The target was the LPS assembly lipoprotein LptE from Aliamphritea.

Target sequence: MTHLSARTFSLHKLFAMTVMALFLSACGFQLKGIVSLDESLKLAVINKTGQGSYSVFRPLERNLEANGVKLVGNVAANYQINLLEERQERRTSTISSSNSVDEYELRTSITFEILDRNNEIVVAPQTLRLNRTYDYDANAQTASDAEESQLRTEMSERLADQIVRIYSAIKPAQ

Starting minibinder: SYNYYYNQIKPFITPQDPAEFFLGAMEAGRNGDDPDATFEELFEKAMEGKDFSDEEREKARQGMRDYFMMIYQQAQQQ

Here is the predicted structure of the unmutated complex.
């Protein structure tokens, strides 16, 4: 067919504009859904205080890198994310009528601050907290232990996500 | 918020003082230590080697005590 009718040409234009709008919506959604970091925020270091391990450390690294932050040393970094203290506790939440544990509560807290490259405070020291309960069954200890482990992993990932949200919201000095 | 308290005391401290002060107040609140005695200990440590007038020290004390009590009370909820 060597000639396009006015309807055929209009239909092709409508399809092309619809496809273009879908791509623009995807790009716009990605920009809003992906943290659009100031260039200075793209260079950071994570520091740990003391000899303790920090369960949030690896999740924090991964989440920062997924958001376009390059993790470097203290000399090259524009910002220092300092992990000051992490506490992990398990407490009895509920006891059955037979005086056995029915539920545990997991508590995790992370205390952190953020400094700039001049060691000036950008985010003053603060503590983030999460609590989770899980059912305990002494007759199914392996399953209860696995649930605790999964919750501890999820809690560390959630706390790391909260730190990244605070980091990403920093307004660099002019 | 925490930055508000920091900005009030910033002229009187070094960048390292807020972290040590914060952790000390948290520990005291968790343990139920005497808040007045603990505050004075942390305050004197923060003032070590600083040459402030009595007027400057009392302004610093007032701001740092408010910061301490906020942290201490939050830690007691744990």
């Amino acid at each position: 067919m060597t000639h396009l009718s006015a309807r055929t040409f209009s239909l092709h234009k409508l399809f092309a504009m619809t496809v273009m709008a879908l791509f623009l919506s995807a790009c716009g959604f990605q920009l809003k859904g992906i943290v659009s970091l100031d260039e200075s925020l793209k260079l950071a270091v994570i520091n740990k205080t003391g000899q303790g391990s920090y369960s949030v450390f690896r999740p924090l690294e991964r989440n920062l890198e997924a958001n376009g932050v390059k993790l470097v040393g203290n000399v090259a970094a524009n910002y220092q994310i300092n992990l000051l203290e992490e506490r992990q506790e398990r407490r009895t939440s509920t006891i059955s009528s037979s005086n056995s544990v029915d539920e545990y509560e997991l508590r995790t807290s992370i205390t952190f601050e953020i400094l700039d490259r001049n060691n000036e405070i950008v985010v003053a020291p603060q503590t983030l907290r999460l609590n989770r309960t899980y059912d305990y069954d002494a007759n199914a200890q392996t399953a209860s232990d696995a649930e605790e482990s999964q919750l501890r992993t999820e809690m560390s990932e959630r706390l790391a996500d909260q730190i990244v949200r605070i980091y990403s919201a920093i307004k660099p000095a002019q | 918020s925490y930055n508000y308290y920091y900005n009030q005391i910033k002229p009187f401290i070094t960048p390292q003082d807020p972290a040590e002060f914060f952790l000390g107040a948290m520990e005291a609140g968790r343990n139920g230590d005497d808040p007045d005695a603990t505050f004075e200990e942390l305050f004197e440590k923060a003032m070590e080697g600083k040459d402030f007038s009595d007027e400057e020290r009392e302004k610093a004390r007032q701001g740092m005590r408010d910061y301490f009590m906020m942290i201490y009370q939050q830690a007691q909820q744990q």

All structures and binding outcomes here were computed, not measured.

## Trial 1

Three binder swaps came together: tyrosine 6 to phenylalanine, phenylalanine 22 to tyrosine and arginine 30 to leucine. The variant was far inferior to the starting design by the score. Tyr6 had rested on target Ile121 and Ala124, Phe22 had covered target Thr111, Pro125 and Gln126, and Arg30 had formed a salt bridge with target Glu85. No reliable pose emerged, and no single swap could be blamed.

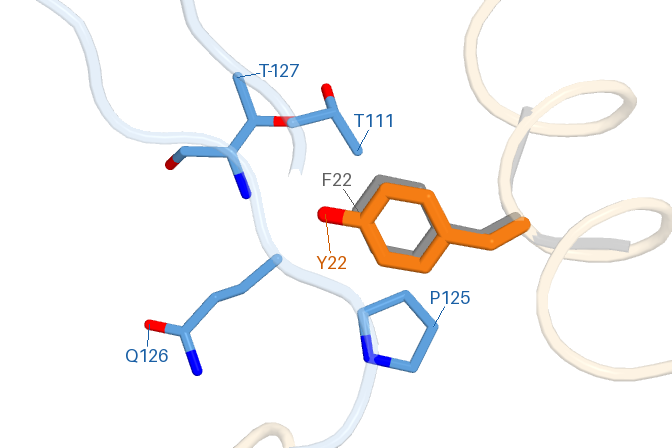
Phenylalanine 22 (gray) to tyrosine (orange), overlaid on the earlier pose, with target Thr111, Pro125, Gln126 and Thr127 (blue). These views use one predicted model apiece and draw its polar contacts as dashes; the discussion ignores those that don't recur across predictions.

## Trial 2

Swapping arginine 30 to methionine gave a design inferior by the score to the incumbent, still the starting sequence. Arg30 had lain against the target's like-charged Arg87 while pairing with its Glu85. The variant's placement was uncertain, but losing the salt bridge may have outweighed any relief from repulsion.

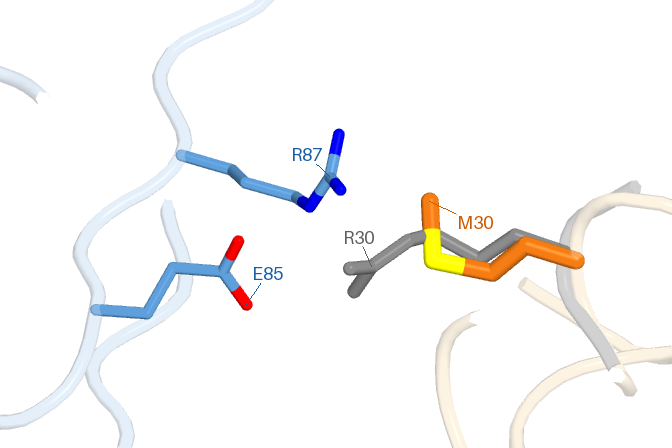
Arginine 30 to methionine, with target Glu85 and Arg87.

## Trial 3

Lysine 10 to leucine, in the first helix, was far inferior by the score. Lys10 had made a salt bridge to Glu120 in a target loop. Leucine, shorter and uncharged, probably suited that acidic neighbor poorly, and the binder could not be placed reliably.

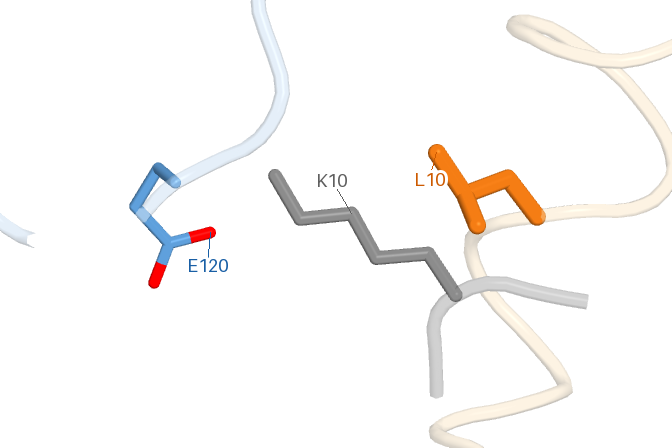
Lysine 10 to leucine, overlaid on the earlier pose beside target Glu120.

## Trial 4

This trial combined tyrosine 2 to phenylalanine, asparagine 3 to serine and glutamine 74 to methionine. By the score, it was far inferior. Tyr2 had leaned on target Gln126, Asn3 had hydrogen-bonded to the target backbone at Val122 and Ala124, and Gln74 had only grazed target Arg129. Serine may have been too short to keep those bonds, but its effect was not isolated and the pose was unresolved.

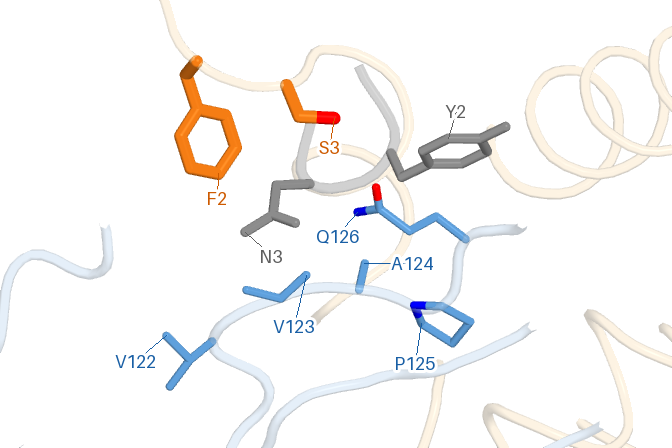
Tyrosine 2 to phenylalanine and asparagine 3 to serine, overlaid beside target Val122 through Gln126.

## Trial 5

A lone swap, tyrosine 2 to lysine, proved far inferior by the score. No dependable pose remained. The flat ring had presumably given target Gln126 a packing surface that a flexible, charged chain could not supply.

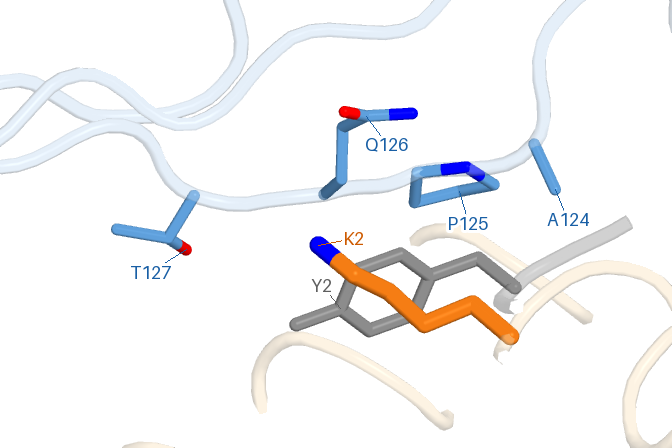
Tyrosine 2 to lysine, overlaid beside target Ala124 through Thr127.

## Trial 6

Phenylalanine 21 to tyrosine, methionine 26 to glutamate and glutamate 56 to glutamine were made together. The result was superior by the score and became the incumbent, carrying all three forward.

Met26 had simply rested against target Thr127. Glu26 kept that contact and added hydrogen bonds to target Thr111 and Thr127 and a salt bridge to target Arg129. It sat near the target's like-charged Glu85, although binder Glu27 no longer did. A carboxylate plausibly suited this polar strand surface better than methionine. Positions 21 and 56 made no lasting target contact before or after, but their contribution could not be excluded.

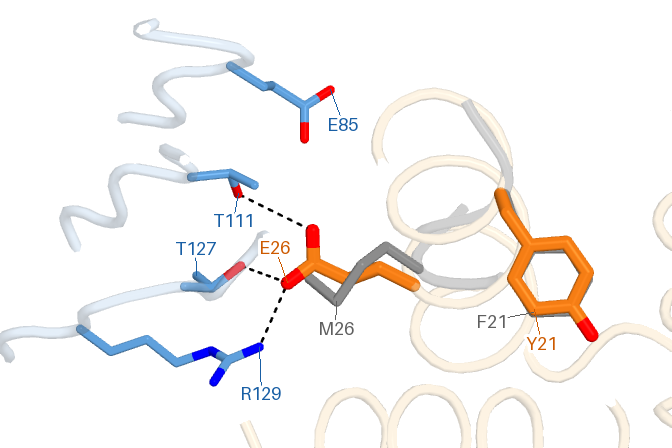
Methionine 26 to glutamate and phenylalanine 21 to tyrosine, with target Glu85, Thr111, Thr127 and Arg129.

## Trial 7

The swaps were phenylalanine 22 to leucine, glutamate 26 to arginine and tyrosine 67 to glutamate. Against the new incumbent, they were far inferior by the score. They removed the ring covering target Thr111, Pro125 and Gln126, reversed the charge facing target Arg129, and put an acid where Tyr67 had brushed target Ala124 and Pro125. Any of these might explain why no clear pose emerged.

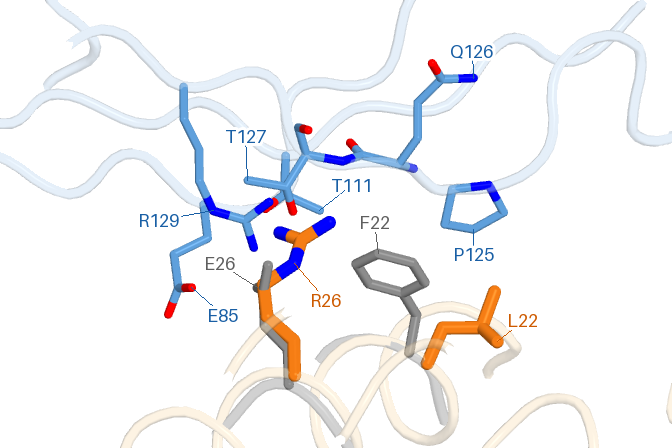
Glutamate 26 to arginine and phenylalanine 22 to leucine, overlaid beside target Glu85, Thr111, Pro125 and Arg129.

## Trial 8

With proline 15 to threonine, alanine 19 to methionine and glutamate 26 to leucine, the design was far inferior by the score. Pro15 had skimmed the target loop from Asn119 to Ile121, and Ala19 had sat against target Leu84. Leucine could not reproduce the polar bonds of Glu26, and methionine may have crowded the interface, though the uncertain pose left the cause open.

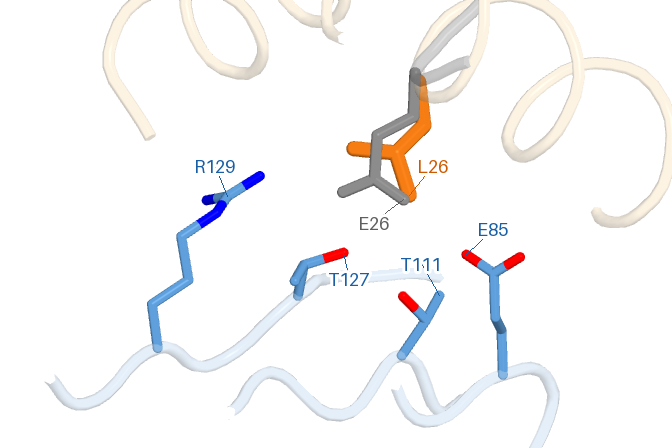
Glutamate 26 to leucine, overlaid beside target Glu85, Thr111, Thr127 and Arg129.

## Trial 9

Alanine 19 to isoleucine was tried alone and was far inferior by the score. Ile19 still met target Leu84 and also reached target Glu113. However, binder Leu23 lost contact with target Glu85, and binder Glu26 lost its hydrogen bonds to target Thr111 and Thr127. The branched side chain probably nudged the second helix away, gaining locally at a cost further along.

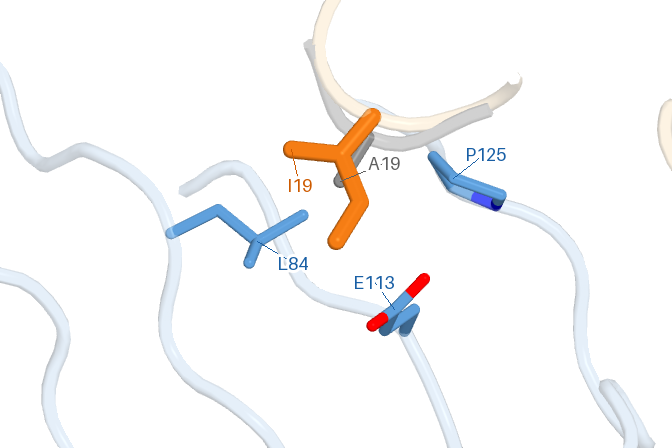
Alanine 19 to isoleucine, with target Leu84, Glu113 and Pro125.

## Trial 10

Changing proline 18 to asparagine left the design far inferior by the score. Pro18 had nestled against target Ile121 and Pro125. The binder now adopted a different pose, with Asn18 hydrogen-bonding to target Asn78 and the backbone of target Ala76. A polar amide apparently fitted the original nonpolar patch poorly.

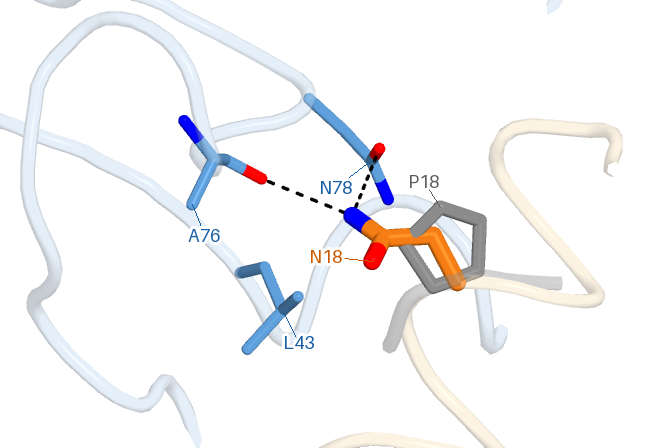
Proline 18 to asparagine, with the old binder laid onto the new pose beside target Leu43, Ala76 and Asn78.

## Trial 11

Aspartate 17 to glutamate, at the start of the second helix, was far superior by the score and joined the incumbent. Neither residue contacted the target steadily. Nearby, however, binder Pro15 gained packing against target Glu120, and binder Gln16 gained a hydrogen bond to the backbone of target Asn119. The extra methylene may have helped indirectly, by adjusting how the preceding loop sat.

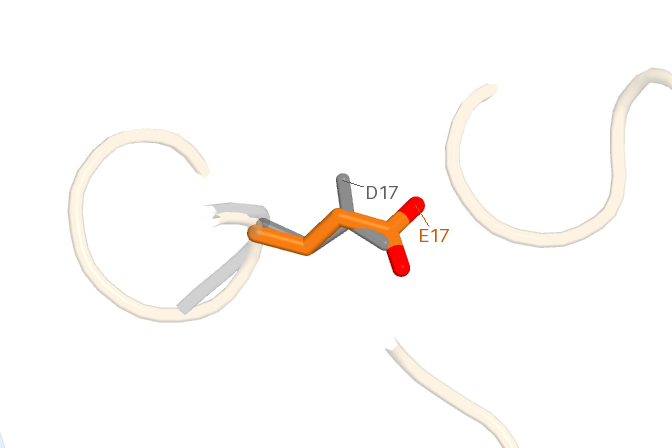
Aspartate 17 to glutamate, with no target residue close enough to draw.

## Trial 12

Phenylalanine 22 to lysine was far inferior by the score to the updated incumbent. Phe22 had by then spanned target Thr111, Pro125, Gln126 and Thr127. The variant had no trustworthy pose, perhaps because it traded a broad nonpolar face for a charge that was costly to bury.

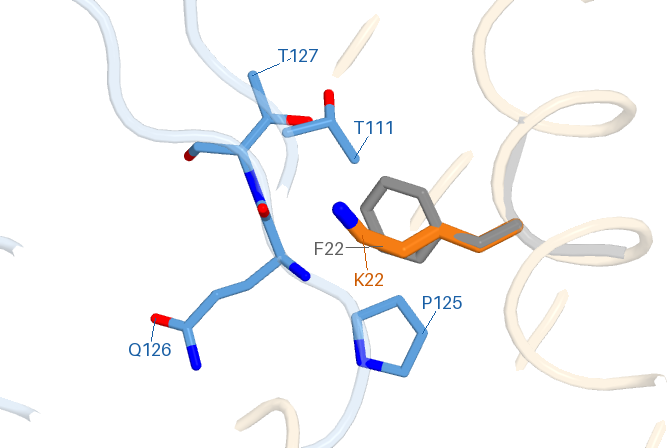
Phenylalanine 22 to lysine, overlaid beside target Thr111 and Pro125 through Thr127.

## Trial 13

The next swap was phenylalanine 22 to methionine. By the score it too was far inferior, and its placement was unreliable. Since methionine was also nonpolar, the target patch around Pro125 seemed to need the ring's size and shape as well as its hydrophobicity.

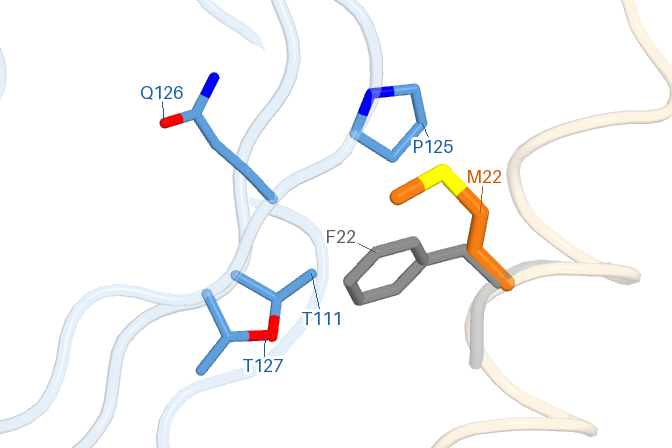
Phenylalanine 22 to methionine, overlaid beside target Thr111 and Pro125 through Thr127.

## Trial 14

Aspartate 33 to glutamate came out about level by the score and was not kept. This loop position had no steady target contact with either acid, consistent with the lack of effect.

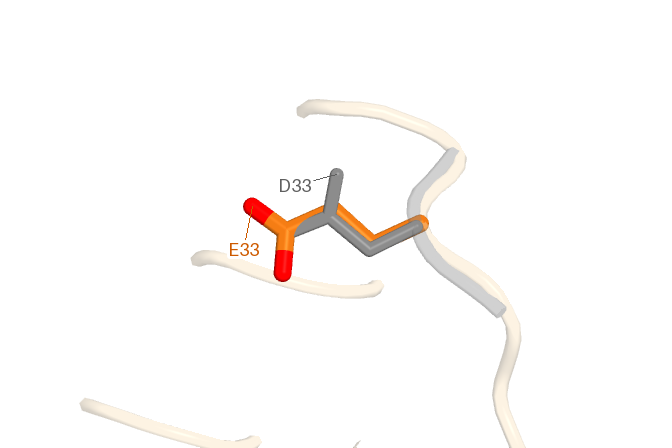
Aspartate 33 to glutamate, with no target residue close enough to draw.

## Trial 15

Together, proline 18 to tyrosine, glutamate 26 to arginine and glycine 63 to valine were inferior by the score. Tyr18 retained the packing against target Ile121 and Pro125, and position 63 still made no steady contact. Arg26 kept the hydrogen bond to target Thr127 but exchanged charge partners, pairing with target Glu85 and facing the like charge of target Arg129.

Elsewhere, binder Tyr2 gained contact with target Val123 and Ile166, and binder Pro15 with target Ile121. Binder Tyr6, Gln16 and Ala19 lost their respective contacts with target Ala124, Asn119 and Leu84. The interface appeared to have shifted, though the responsible swap was unclear.

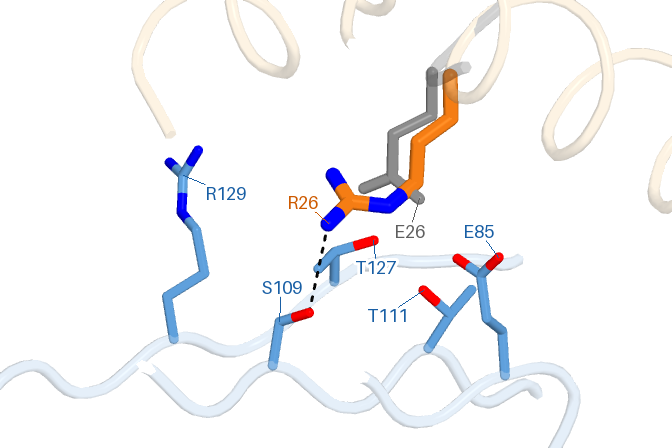
Glutamate 26 to arginine, with target Glu85, Ser109, Thr111, Thr127 and Arg129.

## Trial 16

Swapping tyrosine 67 to lysine made the design far inferior by the score, with no settled pose. Tyr67 had only brushed target Ala124 and Pro125, so its contacts did not explain the size of the drop. The ring may have supported the binder's own fold.

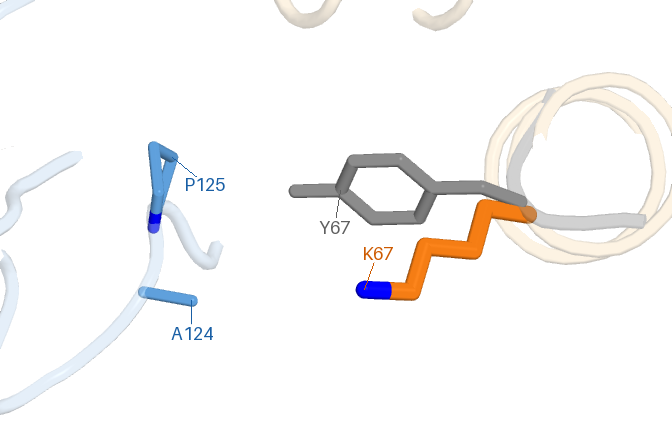
Tyrosine 67 to lysine, overlaid beside target Ala124 and Pro125.

## Trial 17

Lysine 10 to phenylalanine, glutamine 16 to arginine and proline 18 to isoleucine yielded a variant far inferior by the score. In the incumbent, Lys10 had only grazed target Glu120, Gln16 had bonded to the backbone of target Asn119, and Pro18 had rested on target Ile121 and Pro125. All three faced the same target loop, whose fit was possibly disturbed, but the pose was too uncertain to tell.

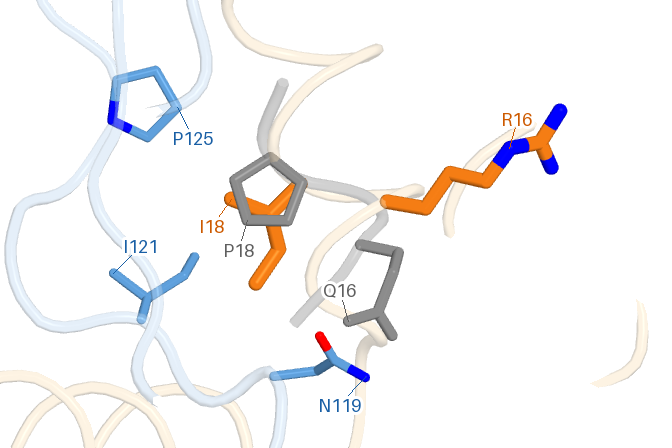
Glutamine 16 to arginine and proline 18 to isoleucine, overlaid beside target Asn119, Ile121 and Pro125.

## What the predictions favored

The best design came from trial 11 and was far superior to the start by the score, with a confidently predicted interface. It carried aspartate 17 to glutamate, phenylalanine 21 to tyrosine, methionine 26 to glutamate and glutamate 56 to glutamine.

Final sequence: SYNYYYNQIKPFITPQEPAEYFLGAEEAGRNGDDPDATFEELFEKAMEGKDFSDEQREKARQGMRDYFMMIYQQAQQQ

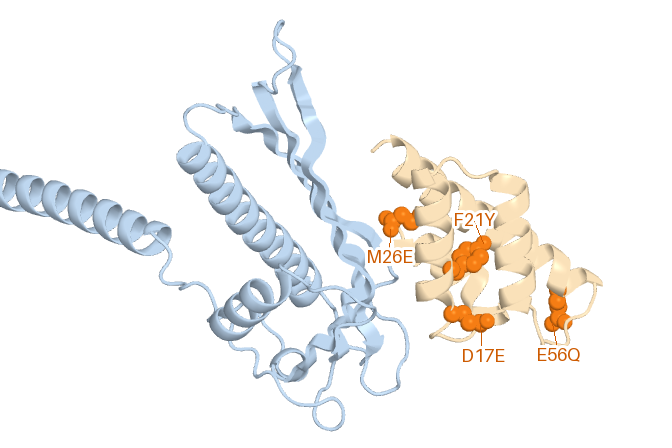
The final complex, with the target pale blue, the binder pale orange and side chains changed from the start as orange spheres.

The predictions favored close nonpolar packing from the binder's second helix: proline at 18 against target Ile121 and Pro125, a small alanine at 19 against target Leu84, and phenylalanine at 22 over target Thr111 and Pro125 through Thr127. Binder Leu23 packed alongside but was never varied. Further along, they favored charged residues: arginine at 30, although its salt bridge was absent from the final model, and probably glutamate at 26, facing target Thr127 and Arg129.

Along the target stretch from Asn119 to Gln126, the preferred binder packed with Tyr2, Tyr6 and Pro15 and hydrogen-bonded to the backbone through Asn3 and Gln16. Binder Lys10, Glu17 and Tyr67 were favored despite little or no final contact. The changes to avoid were added bulk at 19, a polar amide at 18, nonpolar replacements at 10 or 30, and flexible chains in place of the rings at 2, 22 and 67.